# Designing a minibinder against TcrX

An arginine stands on a loop of the target, next to a hydrophobic patch bordered by glutamates. The target is the putative transcriptional regulatory protein TcrX from Planctomycetes bacterium Pla133, possibly a single domain of it, and the binder is a helical protein of 90 residues. All structures and binding outcomes here come from computation, and none has been measured.

Target sequence: MLCSSGKEAPSASLEEIAMNAESDGGLGLIFVVDDEPMICELAVMALGRKGYQVEVASSVPEALERFKLLSSRLAAVIVDKNLPGSNGIDLIDTFRLTVPDLPALLISGELMTGDGSFTGPTAVVGKPFRLEELSATLAEVIARRGR

Starting binder: PSEEEERRPLTERERRLLEKAVEEGIRYLEEGNDLEFFRNLKEISKSEEINRRYLREFLQIAFRGLMEADQREEAIEELREFMRRIREEQ

The two are predicted to dock like this:
């Protein structure tokens, strides 16, 4: 008689297939702020496979709290432009009150202003995007730090 | 489920579901909408309607294509071969 239970792990095996791409995080710590869980999950998997350590937050209040703990270690932030009740550009500006040269990548479906309403070393990746575009742009933003 | 249960032949319904998944996967790999592809794969991975061995093989190929840009074309070709195999299986 086998002791296999009728209760299996969740029917999905996606985590097993995708996992163990975790590396030592030698490329640095990335903080991703996006209220869409799938973007956070994708970023953890994809950037982790590239050698980054990734922390996430799904709301502005959570992001502000976690930033207090992470700020001295961050290589960059990735922030969605549209967050519930807030603007990702404003969140980046807030983070830079503590870390003025923080590399920041904005994810946006569209920028509506022709004025260039944000400044500093910020790059934008449009939706929809390729993971390779995200990772390459991230590396570029980090490399430009202090300029 | 045991390895022997997972080795059973695909039902016609399972084959059609897998064919649709493969067709969508190839389209996503070609279009470059990686977030939507990831969302699609997460949804498919929860399926209890598809034989797990075949589903796992599909997901392994598809995820490699999603996550490894330099292997995307190879993954597309492997999905096409997977499609031929499941269509020929009776």

Each mutant is made from the best design so far, the incumbent, and compared with it. Changes always refer to the binder and carry forward only if the mutant becomes the incumbent.

## 1. F38E + R39E + M67K

What does F38E + R39E + M67K do, in helices 3 and 4? Predicted binding is much weaker, and the mutant has no reliable placement on the target.

In the incumbent, F38 lies against target M38, E41, L42 and M45, while binder M67 meets target M45, A46, R49 and L131. Charges probably suit these largely hydrophobic surfaces poorly. R39E also turns a salt bridge with target E36 into a likely repulsion.

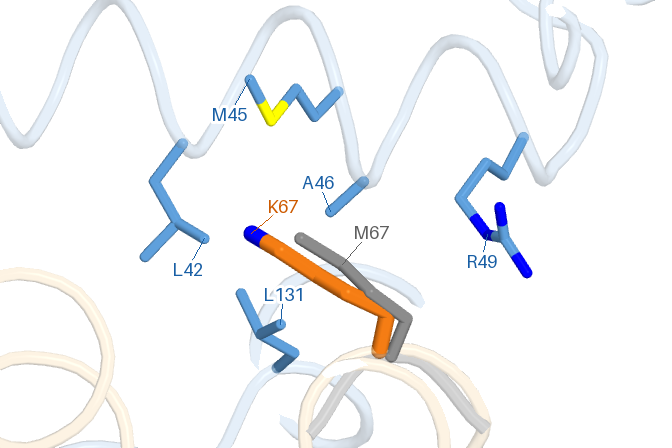
M67K laid onto the earlier pose, with the old side chain gray, the new one orange, and target L42, M45, A46, R49 and L131 blue. The close-ups each come from a single predicted structure, whose polar contacts are dashed; the text follows the consensus of the predictions, so the two can differ.

## 2. E30Y + L66W

How does E30Y + L66W fare, with aromatic rings entering helices 2 and 4? It is predicted to bind far more weakly, with no dependable pose.

Binder E30 only grazes target R130, whereas binder L66 rests against target L131. Tryptophan may be too bulky for that spot, though the tyrosine could contribute.

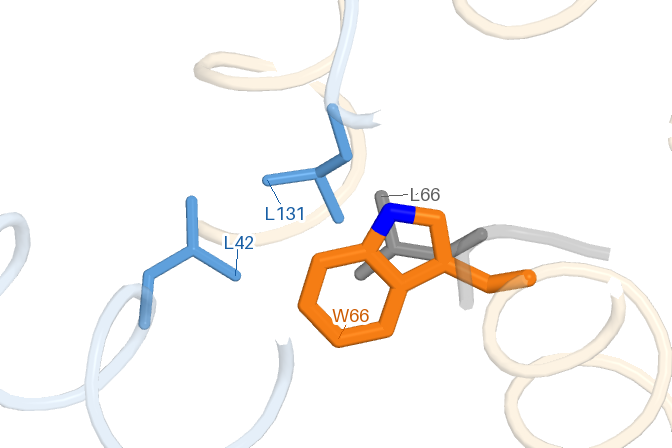
L66W laid onto the earlier pose, near target L42 and L131.

## 3. N33G + R56P

What follows from N33G + R56P, in a loop and in helix 4? Predicted binding weakens sharply.

Glycine gives up the contact between binder N33 and target P128. The binder also docks differently: R56 brushed target S13 and I17, but P56 lies against target R49. A looser loop or a helix distorted by proline could underlie the shift.

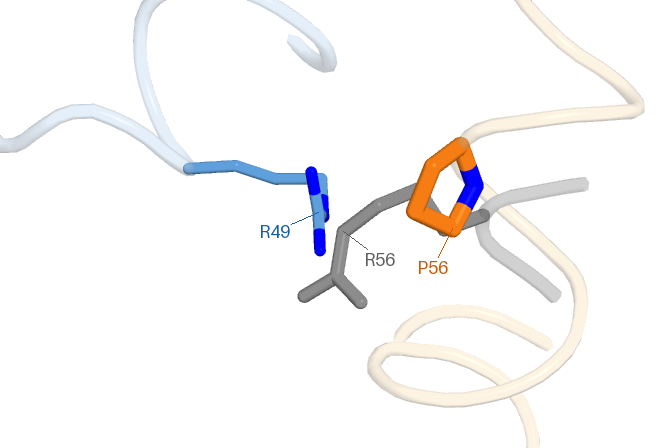
R56P near target R49, with the old binder laid onto the new pose.

## 4. K46M + L66M

What happens when K46M + L66M puts methionine in helices 3 and 4? Predicted binding is about the same, so the incumbent stays.

Binder position 46 has no lasting hold on the target with either residue. M66 trades leucine's firmer contact with target L131 for light touches on target L42 and L131. A flexible hydrophobic chain of similar size seems tolerable here.

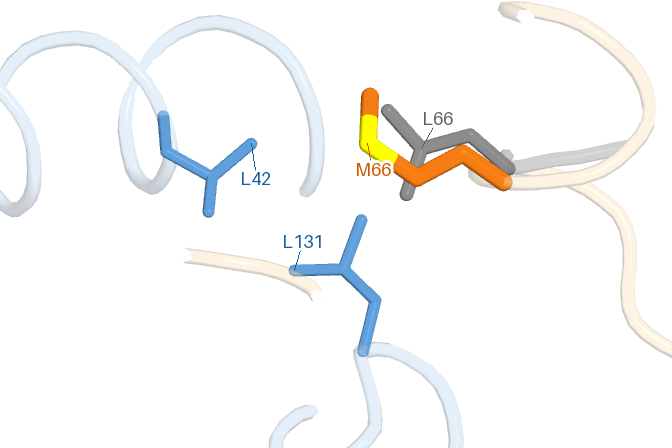
L66M beside target L42 and L131.

## 5. G25A + L35P

How does G25A + L35P compare, in helices 2 and 3? Binding is predicted to be much weaker, and no convincing complex forms.

Binder L35 sits against target M38, I39 and L42. Proline shortens that hydrophobic reach and constrains the backbone. Binder G25 has no regular target partner, but an added methyl group might disturb the binder's own fold.

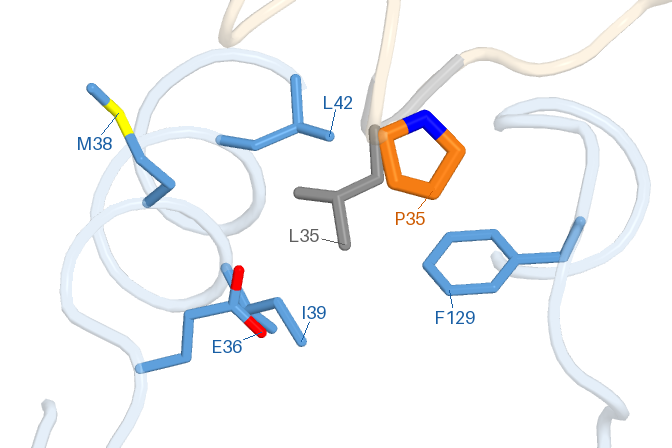
L35P laid onto the earlier pose, near target E36, M38, I39, L42 and F129.

## 6. L35V + F38Y + A69E

What comes of L35V + F38Y + A69E, in helix 3 and the loop after helix 4? Predicted binding is stronger, and this mutant becomes the incumbent.

Binder V35 keeps target I39 and L42 and exchanges target M38 for F129. Binder Y38 retains the old ring's contacts, reaches target L14 and hydrogen-bonds to target E41. Binder E69 stays against target E132 and adds a salt bridge to target R130.

The backbone hydrogen bond to target R130 passes from binder L29 to G32, and binder K42 loses target L14 and E15. The new polar pairings plausibly help, but no change can be credited alone.

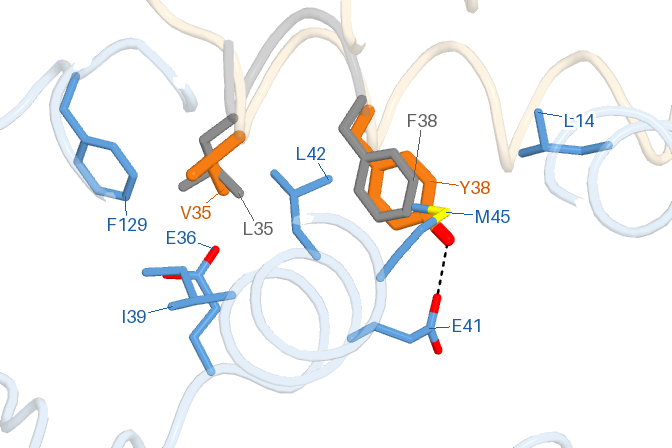
F38Y and L35V among target L14, E36, I39, E41, L42, M45 and F129.

## 7. Y38F + K42G + E68K

Where does Y38F + K42G + E68K lead, in helix 3 and the loop after helix 4? Predicted binding is weaker.

Binder F38 keeps the ring contacts but cannot hydrogen-bond to target E41. Binder G42 loses lysine's salt bridge to that glutamate and its contact with target M38, merely skimming target L14. Binder K68 puts a like charge near target R49 where there was a salt bridge. Together, these losses suggest that the polar rim matters.

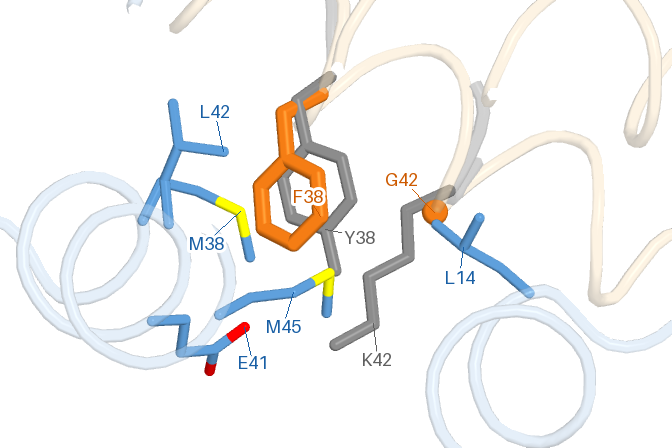
Y38F and K42G near target L14, M38, E41, L42 and M45.

## 8. G32E + M67Y

What is the effect of G32E + M67Y, in the loop before helix 3 and in helix 4? Predicted binding is far weaker, and the placement becomes uncertain.

Binder G32 forms a backbone hydrogen bond with target R130, perhaps in a conformation that glycine adopts most easily. Tyrosine may also be too rigid for the space binder M67 fills among target M45, A46, R49 and L131.

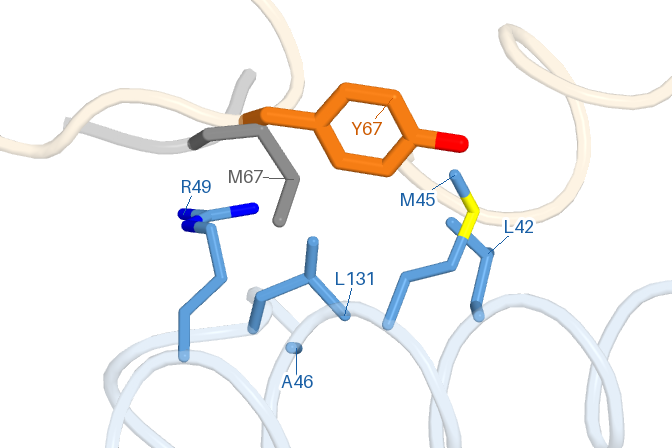
M67Y beside target L42, M45, A46, R49 and L131.

## 9. E36R + K46N + Q60L

How does E36R + K46N + Q60L perform, across helices 3 and 4? The mutant is expected to bind more weakly.

Binder E36 sits near the like charge of target E36, but arginine finds no salt bridge in its place. Binder position 46 remains out of contact, and binder L60 meets target I17 just as glutamine does. The contacts do not explain the decline.

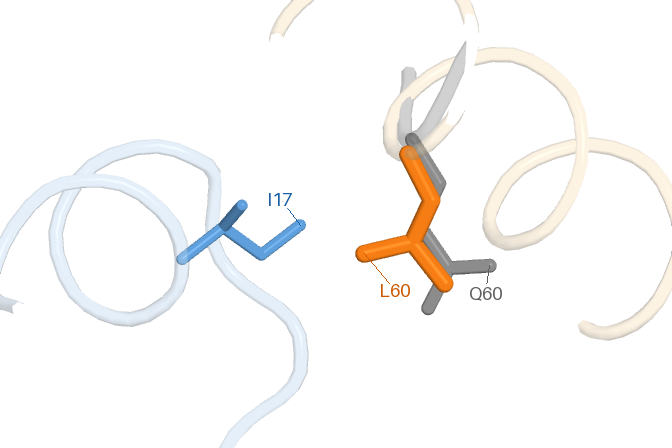
Q60L beside target I17.

## 10. V35F + L66I

What does the hydrophobic exchange V35F + L66I bring, in helices 3 and 4? Predicted binding weakens.

Binder F35 keeps target I39 and reaches target M38 but lets go of target L42 and F129. Binder I66 only brushes target L131. Nearby, binder K42 gains target L14 and binder R39 loses target M38. Shape appears to matter as well as hydrophobicity.

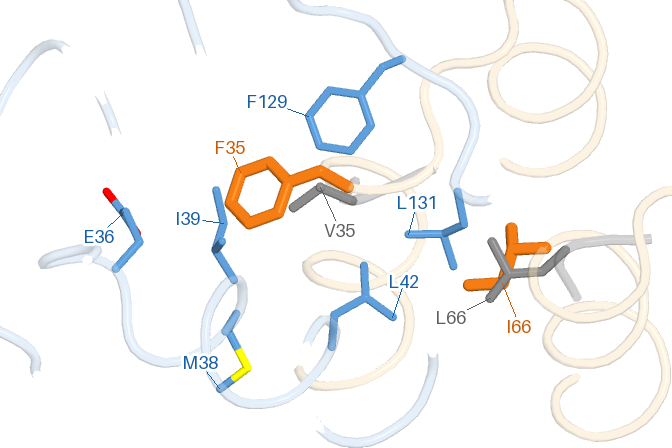
V35F and L66I near target E36, M38, I39, L42, F129 and L131.

## 11. V35P + L66P + E69P

What do the prolines of V35P + L66P + E69P do? They leave predicted binding much weaker, without a trustworthy pose.

They replace binder V35 against target I39, L42 and F129, binder L66 against target L131, and the E69 that pairs with target R130. Proline lacks a backbone amide hydrogen, so it may also disrupt helix 4, where position 66 lies.

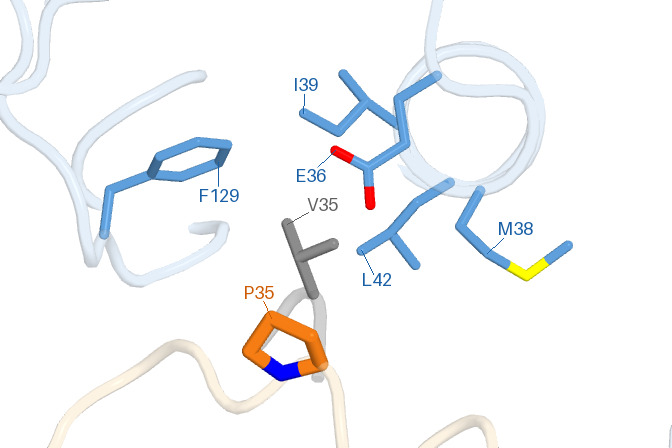
V35P laid onto the earlier pose, near target E36, M38, I39, L42 and F129.

## 12. K46S + L59R

How does K46S + L59R turn out, in helices 3 and 4? Binding is predicted to be stronger, making this the new incumbent.

Binder L59 only skims target S13 and I17, and neither R59 nor S46 holds a consistent contact. Binder F63 also loses target A18. The contacts do not account for the gain; arginine may simply suit an exposed position better than leucine.

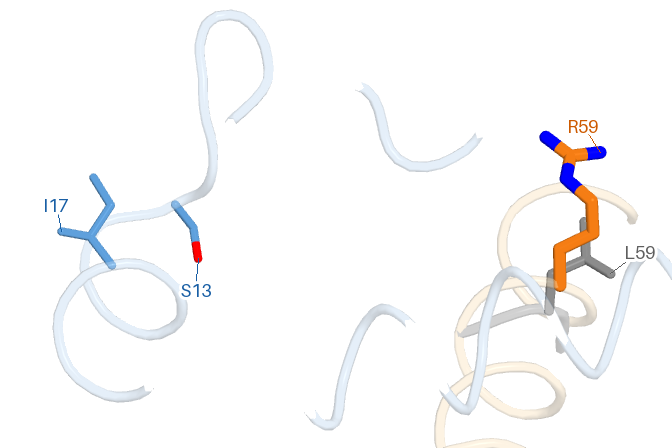
L59R near target S13 and I17.

## 13. R39L + E69L

What happens when R39L + E69L replaces charges in helix 3 and the loop after helix 4? Predicted binding becomes far weaker, and no pose is well supported.

Binder R39 pairs with target E36 and leans on target M38, while binder E69 pairs with target R130. Leucine can form neither salt bridge, which may leave the binder poorly oriented.

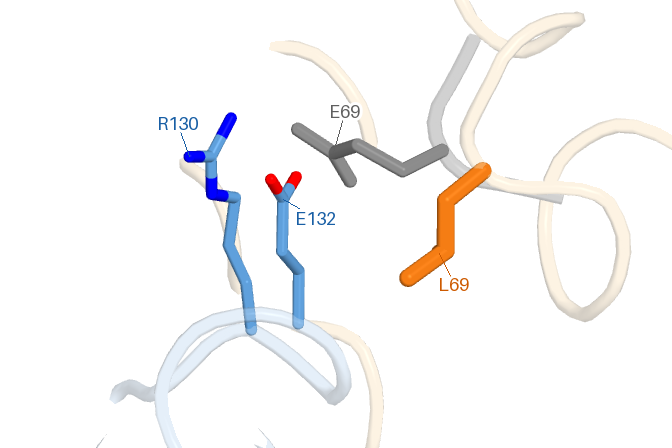
E69L near target R130 and E132.

## 14. V35A + R72K

What results from V35A + R72K, in helices 3 and 5? Much weaker binding is predicted.

Binder A35 loses target F129 and scarcely reaches target I39 and L42, probably leaving a gap. Binder K72 keeps the like charge near target R130 but loses arginine's close contact with it. Either loss could matter.

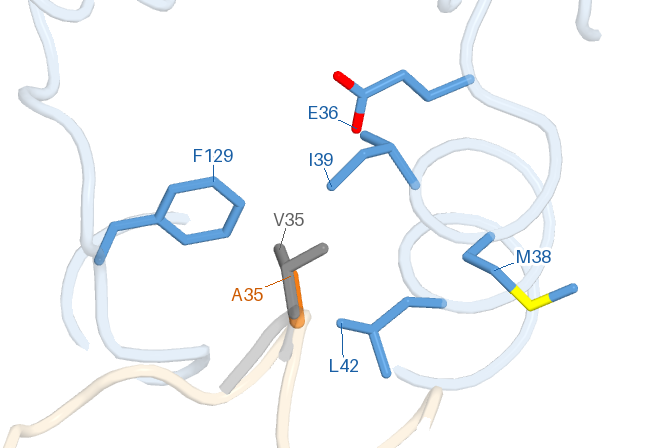
V35A among target E36, M38, I39, L42 and F129.

## 15. R39E + K42L + E69L

How does R39E + K42L + E69L fare, in helix 3 and the loop after helix 4? Predicted binding is again much weaker, with no settled placement.

The changes remove the binder's salt bridges to target E36, E41 and R130, respectively. Binder E39 also brings a negative charge toward an acidic edge. Lost charge complementarity is the likely cause.

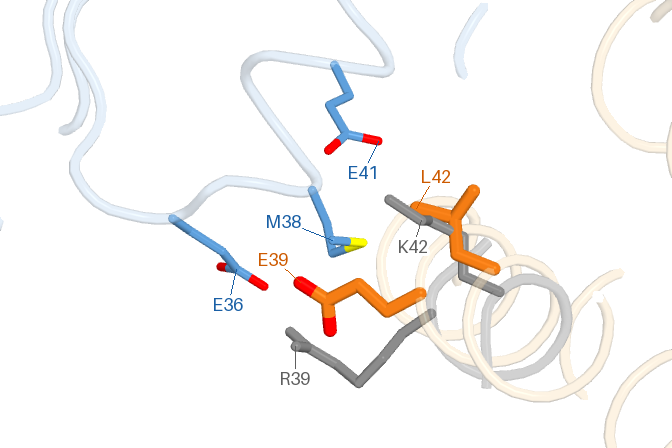
K42L and R39E laid onto the earlier pose, near target E36, M38 and E41.

## 16. N33L + F63E + R72D

What does N33L + F63E + R72D do, in a loop and in helices 4 and 5? It greatly weakens predicted binding.

Binder L33 still meets target P128, while E63 loses phenylalanine's faint contacts with target M45 and R49. Binder D72 and D34 now form salt bridges with target R130, and binder E69 switches to target K50. D34 also loses its backbone hydrogen bond to target F129. The new charge pairs apparently cannot offset the disturbance, which may extend to the binder's fold around F63.

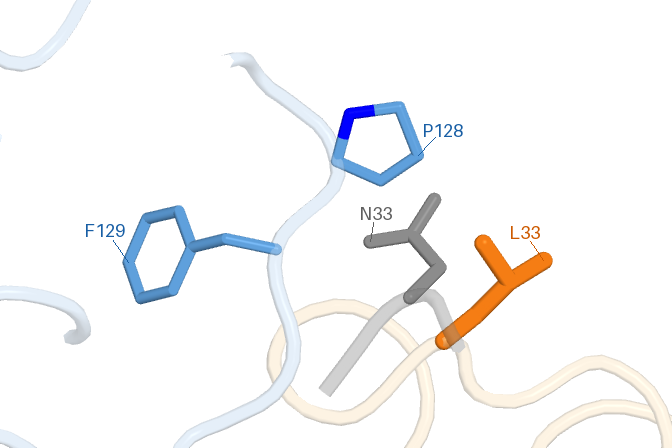
N33L beside target P128 and F129.

## 17. E69V + R72L

What follows when E69V + R72L makes the approach to helix 5 and the helix itself more hydrophobic? The prediction is far weaker binding.

Binder V69 loses the salt bridge to target R130 and only grazes target E132. Binder L72 stays against R130 without a like charge, and binder D34 gains a salt bridge to it. Those apparent benefits seem insufficient, perhaps because this charged corner suits hydrophobic side chains poorly.

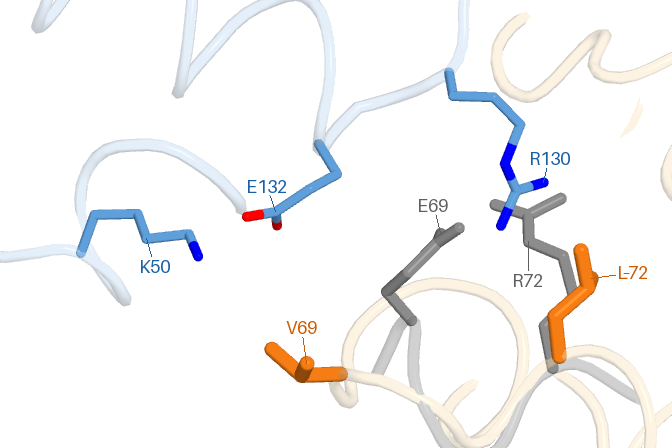
E69V and R72L near target K50, R130 and E132, with the old binder laid onto the new pose.

## 18. D34E + E36K

What comes of D34E + E36K, at the start of helix 3? Predicted binding is much weaker.

Binder E34 keeps its contacts with target R130 and L131, including the hydrogen bond to the L131 backbone, but loses the backbone bond to target F129. Binder K36 finds no partner. Contacts from binder N33 to target P128, V35 to target F129 and R72 to target R130 also vanish. The longer acid may displace this segment, although replacing binder E36 accompanies weaker predicted binding in mutant 9 too.

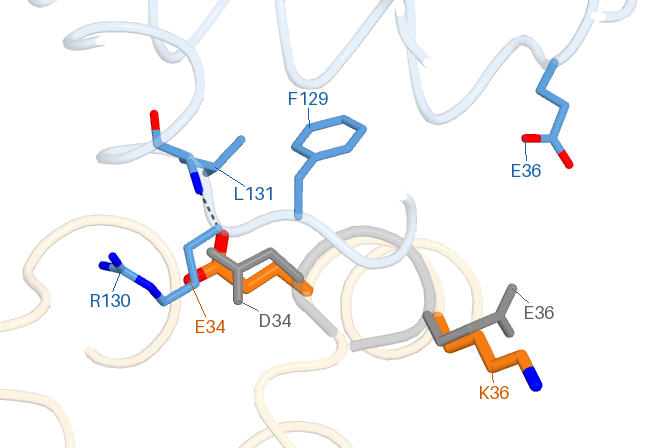
D34E and E36K near target E36, F129, R130 and L131.

## What this target wants

The best design is mutant 12, which carries L35V + F38Y + K46S + L59R + A69E. It has a confidently modelled interface and stronger predicted binding than the start.

Final binder: PSEEEERRPLTERERRLLEKAVEEGIRYLEEGNDVEFYRNLKEISSSEEINRRYLREFRQIAFRGLMEEDQREEAIEELREFMRRIREEQ

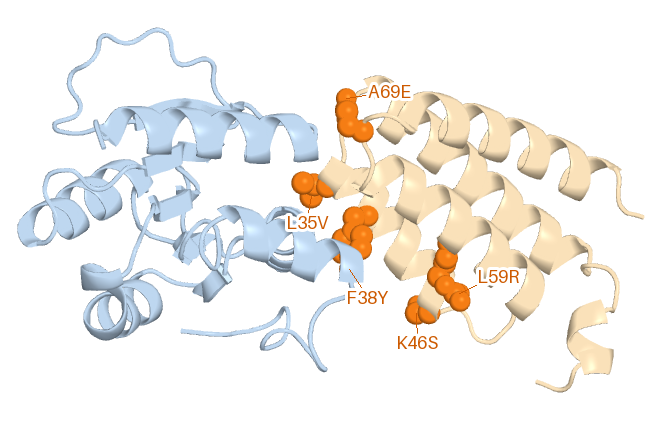
The final complex, with the target pale blue, the binder pale orange and the side chains that differ from the start as orange spheres.

Because changes come in groups, the preferences at single positions are inferences. At the hydrophobic center, the predictions favor a modest aliphatic side chain such as valine at binder position 35, facing target I39, L42 and F129. They favor tyrosine at 38, covering target M38, L42 and M45 and hydrogen-bonding to target E41. Leucine or methionine at 66 and methionine at 67 suit the surface around target L131.

Along the target loop from P128 to R130, they favor keeping binder G32, N33 and D34, with G32 and D34 supplying backbone hydrogen bonds. At the rim, they favor positive binder residues at 39 and 42 for target E36 and E41, and glutamates at 68 and 69 for target R49 and R130. Binder E36 and R72 appear worth keeping despite the like charges nearby.

The predictions argue against prolines in the interface helices, charges on the hydrophobic patch, large rings at binder positions 35, 66 or 67, alanine at 35, and hydrophobic replacements for the rim's salt bridges.